Biochemist: The target is a bacterial GYD domain-containing protein: MATYVILAKFTDQGIKTVKNTPKRAAQVAEMATGFGCKVTNVYWTLGEYDVVVTLDAPDDQSLCALGMAIGAQGNVHTQTLRAFTKDEIGAIVAKLP

The starting binder is a nanobody: QVQLQESGGGLVQAGGSLRLSCAGSGRGFGIRMMAWFRQAPGKEREFVSSISGGGSSTVYRDSVKGRFTIARDNAANAVYLQMNSLKPEDTAVYYCAAIDVEELKLYWGQGTQVTVSS

This is the structural model for those sequences.
């Protein structure tokens, strides 16, 4: 399992139907489980991005397939970050000379 | 709609094997991504394994990798979970699910009980 952060901006369609955003997020979290992914947190944010999602995925292909399924709904444009937990970053830093 | 029915559960000793079956009906079974989930008493339902519509891509929960194998037979409209080297921690109700990407939801079977005794 690997950790990812998704930064999302509403499309025109997404913002015009924004009253649905809590229900859409719940539906996405449920569907994500079918891809082996687990949504851990969802935040609606002020600033450049409208939604920030944290999730775990078994591999990049599963995360990518989920991202395409979400994007195909037409409500958000996303940017995905591969993230490292505290323990993971500790192991990575230990590789430094 | 999609209708799913699991079978093949039962009582088995630790180290034993079971094969679960999921019989599906409805249009487009062979193109749907299918998955197995399980739920132990007092716990949340958790992902076990999934398989693509064509059967060429599989995903496993880490704790079952190497012990469980998902397969499908699209001619029979069936998905299987071969469970080897069973542990008491595998005791749960096992659910088959069909993934509906367009509707952003899963369709669930009714579940089959698996009990692994020590």
């Amino acid at each position: 399992m690997a950790t990812y952060v998704i930064l999302a901006k509403f499309t025109d369609q997404g913002i015009k139907t924004v009253k649905n955003t809590p229900k859409r997020a719940a539906q996405v979290a449920e569907m994500a489980t079918g891809f082996g992914c687990k949504v851990t947190n969802v935040y609606w944010t002020l600033g450049e991005y409208d939604v920030v999602v944290t999730l775990d995925a078994p591999d990049d292909q599963s995360l990518c397939a989920l991202g395409m399924a979400i994007g195909a709904q037409g409500n958000v444009h996303t940017q995905t970050l591969r993230a490292f937990t505290k323990d993971e970053i500790g192991a990575i830093v230990a590789k430094l000379p | 709609q999609v209708q799913l029915q699991e079978s093949g559960g039962g009582l088995v000793q630790a180290g034993g094997s079971l094969r679960l079956s999921c019989a599906g009906s409805g249009r487009g079974f062979g193109i749907r991504m299918m998955a197995w989930f399980r739920q132990a008493p007092g716990k949340e339902r958790e992902f076990v394994s999934s398989i693509s519509g064509g059967g060429s891509s599989t995903v496993y929960r880490d704790s079952v990798k190497g012990r469980f194998t998902i397969a499908r037979d699209n001619a029979a409209n069936a998905v299987y979970l071969q469970m080897n080297s069973l542990k008491p921690e595998d005791t749960a109700v096992y659910y088959c699910a069909a993934i509906d990407v367009e509707e952003l939801k899963l369709y669930w079977g009714q579940g089959t009980q698996v009990t692994v005794s020590s």

With each chain numbered sequentially, how does it sit?

Structural biologist: Every structure and binding outcome here is a computational prediction, not a measurement. The nanobody covers a mostly helical patch. Its CDR3 residues Ile99, Val101, Leu104 and Leu106 gather around target Met31 and Gly34, while Met33 in CDR1 meets target Phe35. Framework Phe37 and Phe47 lie against target Thr33, Gly34 and Gly36, and Val59 in CDR2 reaches target Pro58.

Biochemist: The first trial is I99Y+V101L+L104S. Ile99 touches target Gly34, Val101 target Met31 and Ala69, and Leu104 target Gln27, Met31 and Gln73. What happens?

Structural biologist: The modelled interaction gets much weaker, with no reliable placement. Tyrosine may crowd the helix, but the mutations cannot be judged separately.

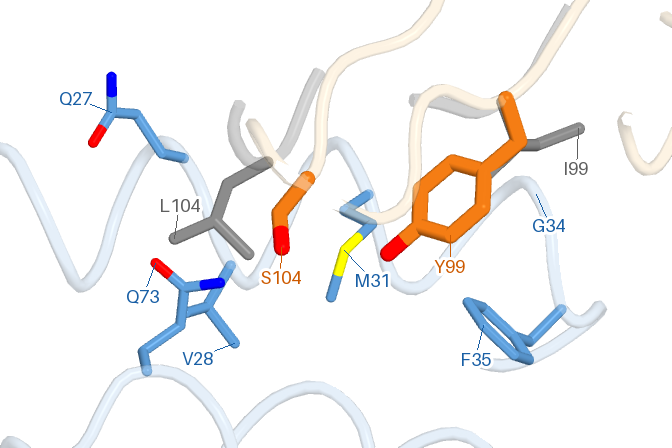
L104S and I99Y overlaid on the earlier pose near target Gln27 and Gly34, with old side chains gray, new ones orange and target residues blue. Here and below, any dashes link polar atoms that lie close in one sampled model; the text follows the consensus of the predictions, so the two can differ.

Biochemist: What about V101T+E102P+L104P, which also replaces a CDR3 glutamate grazing target Gln73?

Structural biologist: This gives a far weaker modelled interaction and an uncertain pose. Two prolines together may restrict the loop too much.

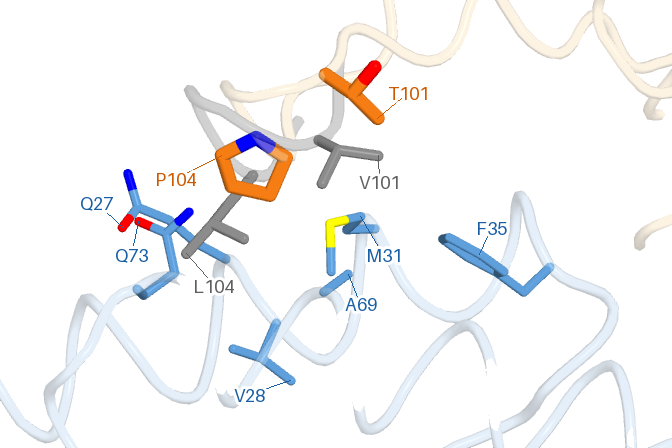
L104P and V101T overlaid on the earlier pose near target Met31, Ala69 and Gln73.

Biochemist: Binder Leu106 rests on target Glu30 and Met31. How does L106G fare?

Structural biologist: The modelled interaction weakens sharply, and no dependable pose emerges. Glycine probably sacrifices packing and loosens the backbone.

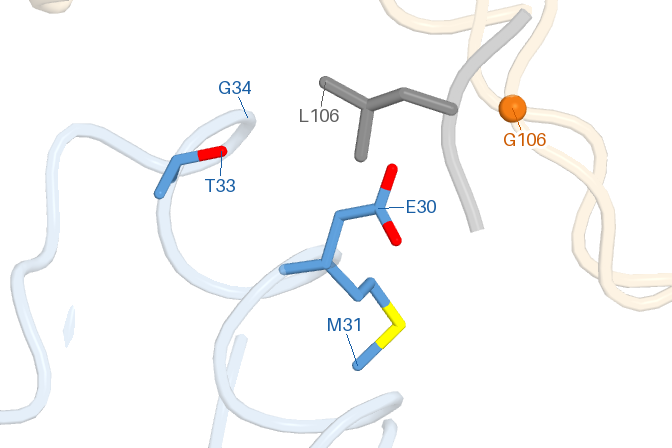
L106G overlaid on the earlier pose near target Glu30 and Met31.

Biochemist: And L106V, at the same contact?

Structural biologist: Again the modelled interaction is much weaker, with placement unresolved. Being hydrophobic seems insufficient here, and leucine's reach or shape may matter.

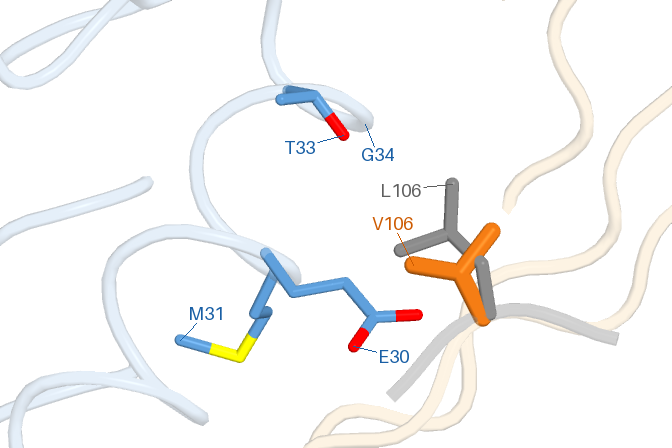
L106V beside target Glu30 and Met31.

Biochemist: E102I+E103I+L106I changes that leucine and the CDR3 glutamates brushing target Gln73 and Gln27. What follows?

Structural biologist: A far weaker modelled interaction, without trustworthy contacts. Either the lost charges or the altered branching could be responsible.

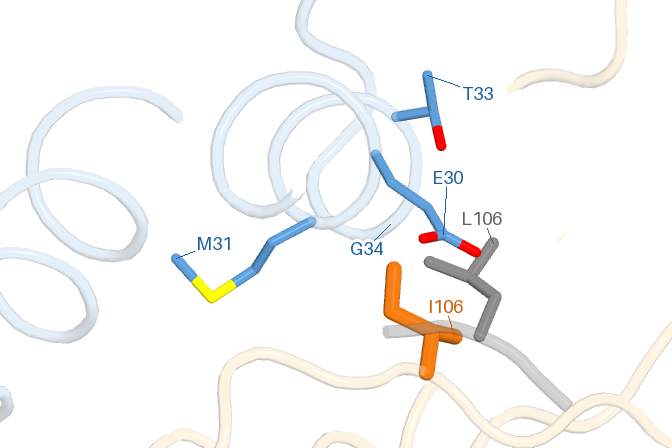
L106I beside target Glu30 and Met31.

Biochemist: What does L104H do where the binder's leucine meets target Gln27, Met31 and Gln73?

Structural biologist: It greatly weakens the modelled interaction, leaving the pose uncertain. A polar ring may fit poorly against the target's methionine. The starting design remains the baseline.

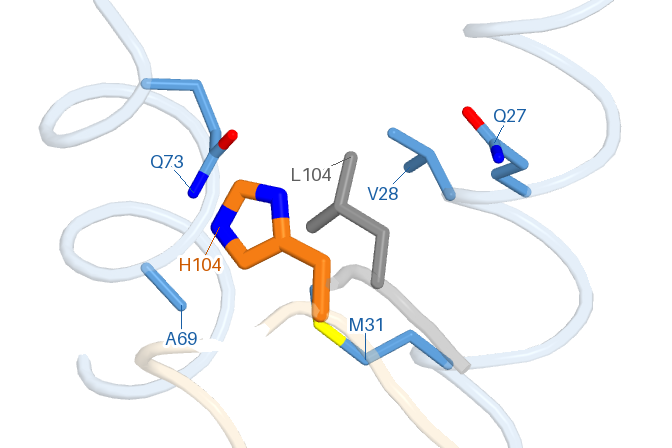
L104H overlaid on the earlier pose near target Gln27, Met31 and Gln73.

Biochemist: How about I99V, trimming the side chain over target Gly34?

Structural biologist: The modelled interaction gets stronger, and this becomes the baseline. Valine keeps that contact, although binder Leu106 eases away from target Glu30 and Met31. Glycine leaves the helix backbone exposed, so a shorter partner may sit there more comfortably.

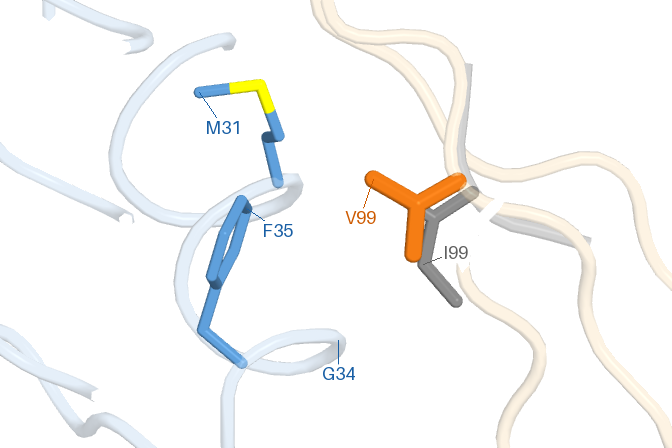
I99V beside target Met31, Gly34 and Phe35.

Biochemist: Ser50 in CDR2 skims target Gly34, and Leu106 now only brushes that helix. What comes of S50P+L106F?

Structural biologist: The modelled interaction gets weaker. The nanobody shifts, with Pro50 meeting target Ala65 and Met68, and Phe106 target Met31, Gly34 and Phe35. Binder Met33 and Phe37 change partners, and Phe47 leaves target Gly36. The new packing apparently fails to repay what is lost.

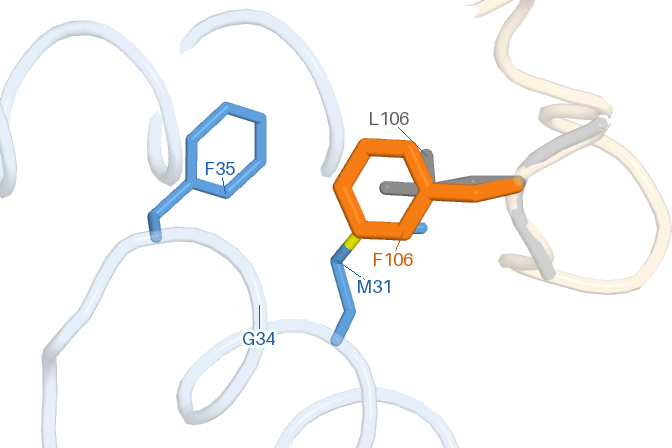
L106F near target Met31, Gly34 and Phe35, with the old binder overlaid on the new pose.

Biochemist: And S50F+L106T, at those same positions?

Structural biologist: Here the modelled interaction is far weaker, with no convincing pose. Phenylalanine may crowd the interface, while threonine offers less nonpolar surface than leucine.

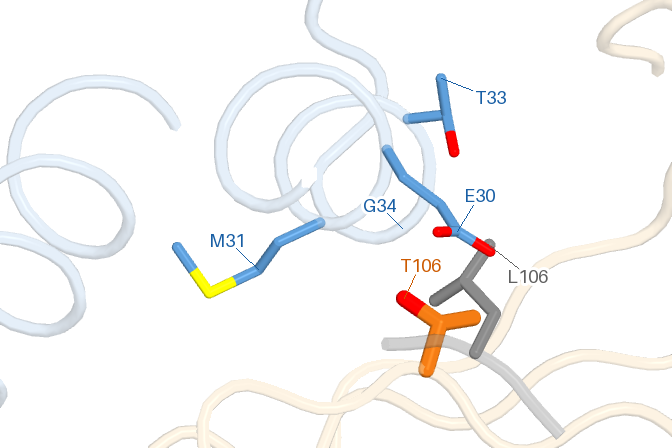
L106T beside target Glu30 and Met31.

Biochemist: Binder Met33 touches target Phe35, and Leu104 target Gln27, Val28, Met31 and Gln73. What does M33R+L104P do?

Structural biologist: It strengthens the modelled interaction, and both mutations join the baseline. Each keeps its predecessor's partners, while binder Val99 gains target Met31 and Leu106 regains target Glu30. Arginine can lie along an aromatic ring, and proline may steady the loop, but neither earns the credit alone. Evidently L104P is tolerated in this company, despite the second trial.

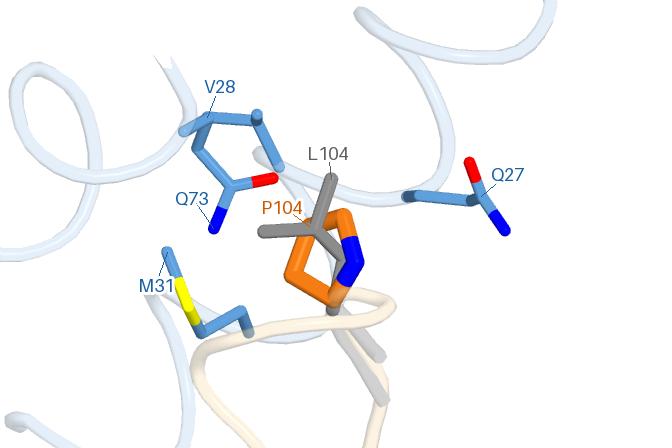
L104P beside target Gln27, Val28, Met31 and Gln73.

Biochemist: Now Arg33 rests on target Phe35, Ser50 hydrogen-bonds to the backbone of target Gly34, and Glu103 grazes target Gln27 and Gln73. What about R33S+S50D+E103L?

Structural biologist: The modelled interaction becomes much weaker and the placement unreliable. Serine probably leaves the target's ring uncovered, and aspartate would be a poor partner for a backbone carbonyl.

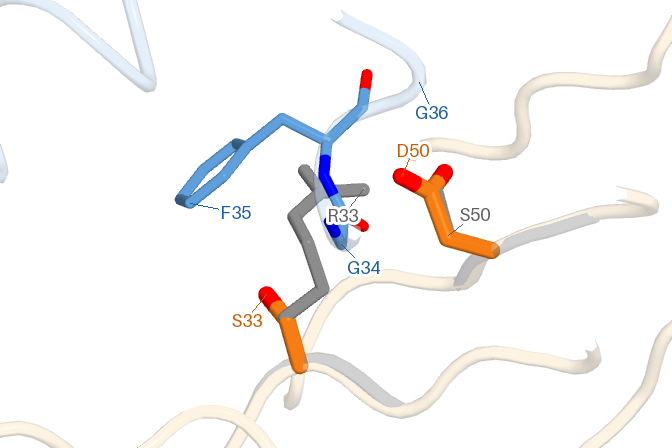
R33S and S50D overlaid on the earlier pose near target Gly34, Phe35 and Gly36.

Biochemist: And L106I alone, against target Glu30 and Met31?

Structural biologist: That weakens the modelled interaction. Isoleucine keeps both contacts, and binder Val101 gains target Phe35, but Val99 loses target Met31. Branching nearer the backbone may disturb neighbouring packing.

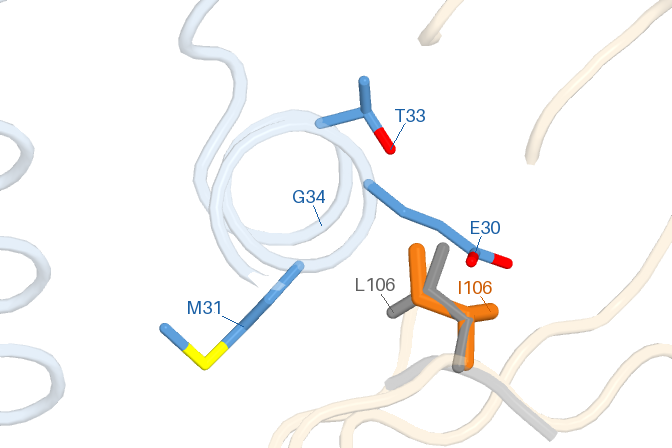
L106I beside target Glu30, Met31 and Gly34.

Biochemist: S50E+D100W replaces the hydrogen-bonding serine and a CDR3 aspartate lightly touching target Met31. What results?

Structural biologist: A much weaker modelled interaction, with no settled pose. Both replacements are larger and may lack room.

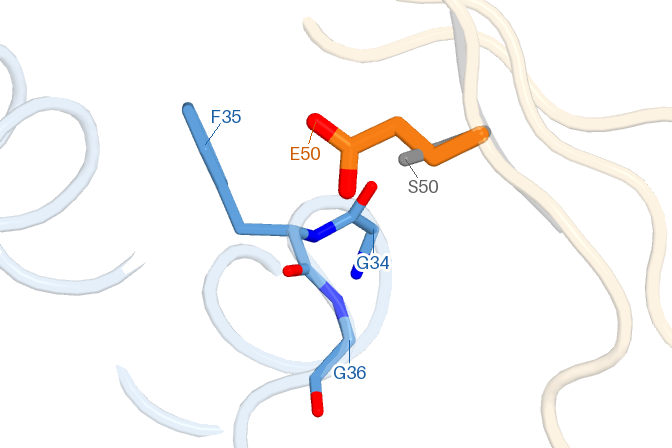
S50E overlaid on the earlier pose near target Gly34, Phe35 and Gly36.

Biochemist: Take I31T+G53P+V101T. Ile31 in CDR1 and Gly53 in CDR2 lack consistent target contacts. Val101 touches target Met31 and Ala69, and its backbone hydrogen-bonds to target Gln73. How does this trial go?

Structural biologist: The modelled interaction grows stronger, making this the baseline. Thr101 keeps those contacts and adds target Phe35, while Val99 loses target Met31. Threonine resembles valine in shape, which probably preserves the fit. Binder Thr31 and Pro53 make no lasting contact but might shape their loops, so the credit cannot be assigned.

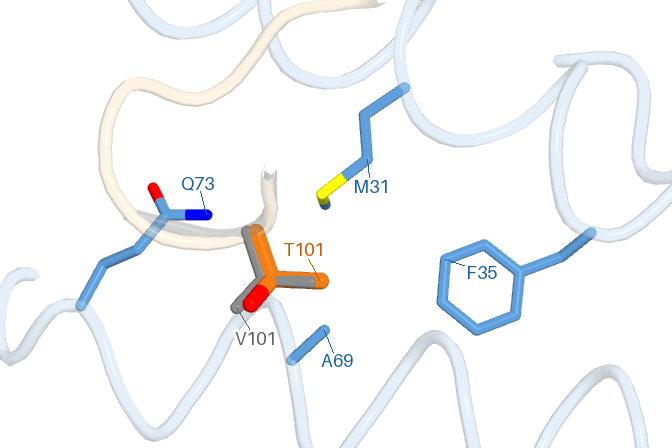
V101T beside target Met31, Phe35, Ala69 and Gln73.

Biochemist: What happens with V99H, over target Gly34?

Structural biologist: The modelled interaction gets far weaker. Histidine touches target Met31, Gly34 and Phe35, but binder Thr101 loses target Met31, Ala69 and the hydrogen bond to Gln73. The ring seems to gain its contacts by displacing a neighbour.

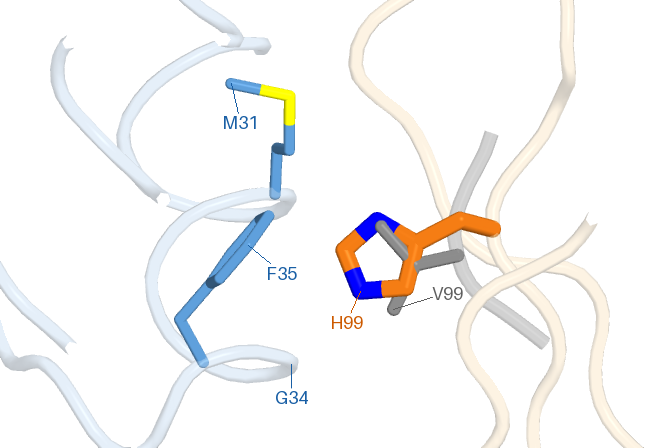
V99H beside target Met31, Gly34 and Phe35.

Biochemist: And M34I, at a CDR1 methionine with no regular target contact?

Structural biologist: The modelled interaction is essentially unchanged, so the baseline stays. Isoleucine does not engage the target either, which probably explains it.

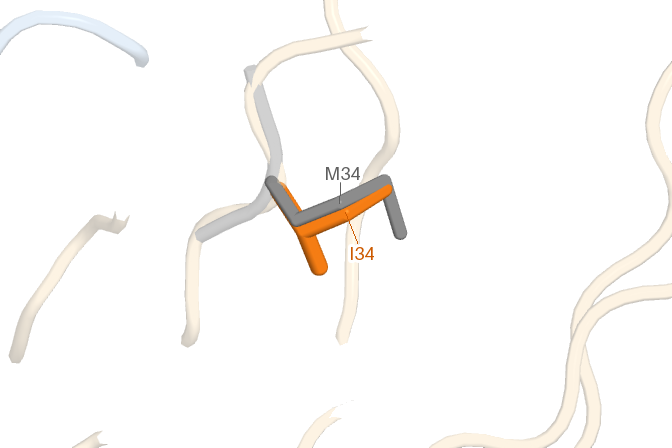
M34I in the binder, with no target residue close enough to draw.

Biochemist: Binder Val59, Val99 and Leu106 touch target Pro58, Gly34 and Glu30, respectively. What does V59A+V99I+L106V give?

Structural biologist: A far weaker modelled interaction, with no credible pose. It reverses one favorable mutation and repeats an unfavorable one, so the alanine's own effect is unknown.

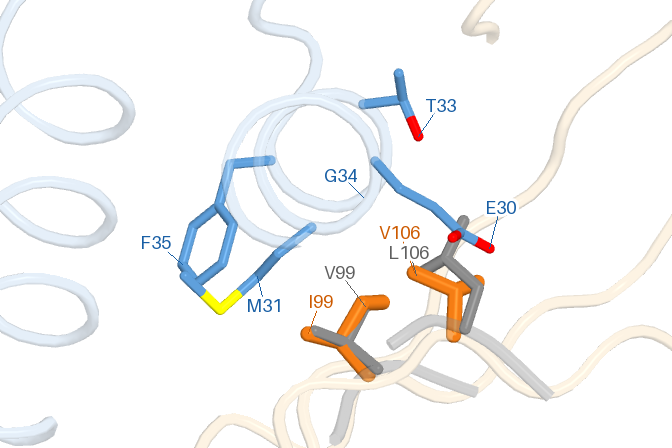
L106V and V99I beside target Glu30, Met31 and Gly34.

Biochemist: Which design comes out best overall?

Structural biologist: The one carrying I31T+M33R+G53P+I99V+V101T+L104P: QVQLQESGGGLVQAGGSLRLSCAGSGRGFGTRRMAWFRQAPGKEREFVSSISPGGSSTVYRDSVKGRFTIARDNAANAVYLQMNSLKPEDTAVYYCAAVDTEEPKLYWGQGTQVTVSS

Its modelled interaction is much stronger than the starting design's, though confidence in the interface is moderate.

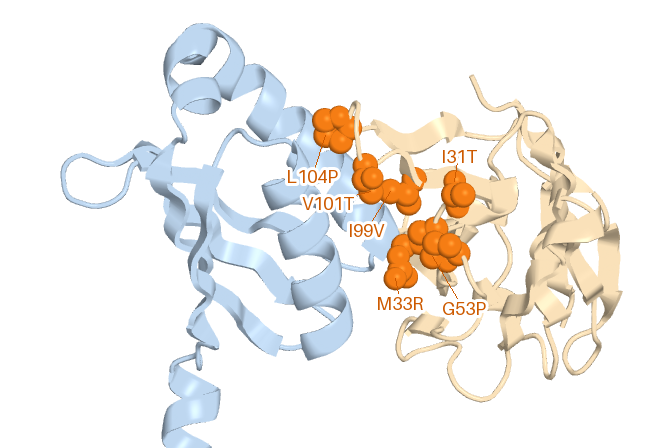
The final complex, with the target pale blue, the binder pale orange and side chains differing from the start as orange spheres.

Biochemist: So what does this target want from a binder?

Structural biologist: The predictions favor compact CDR3 side chains against its helices: valine at 99 over target Gly34, threonine or similarly shaped valine at 101 by target Met31 and Ala69, and proline at 104 against target Gln27, Val28 and Met31. The backbone at 101 also hydrogen-bonds to target Gln73. At 106, beside target Glu30, every trial replacing leucine fares worse.

Around these, the favored design lays a long arginine at 33 on target Phe35 and keeps a small serine at 50. Its hydrophobic Phe37, Phe47 and Val59 meet target Thr33, Gly36 and Pro58. The preferences at 33, 50 and 101, and for proline at 104, rest on combined mutations, and the framework phenylalanines are never varied.

The predictions argue against rings at 99, histidine at 104, bulky or acidic residues at 50, and extra contacts that displace the existing fit.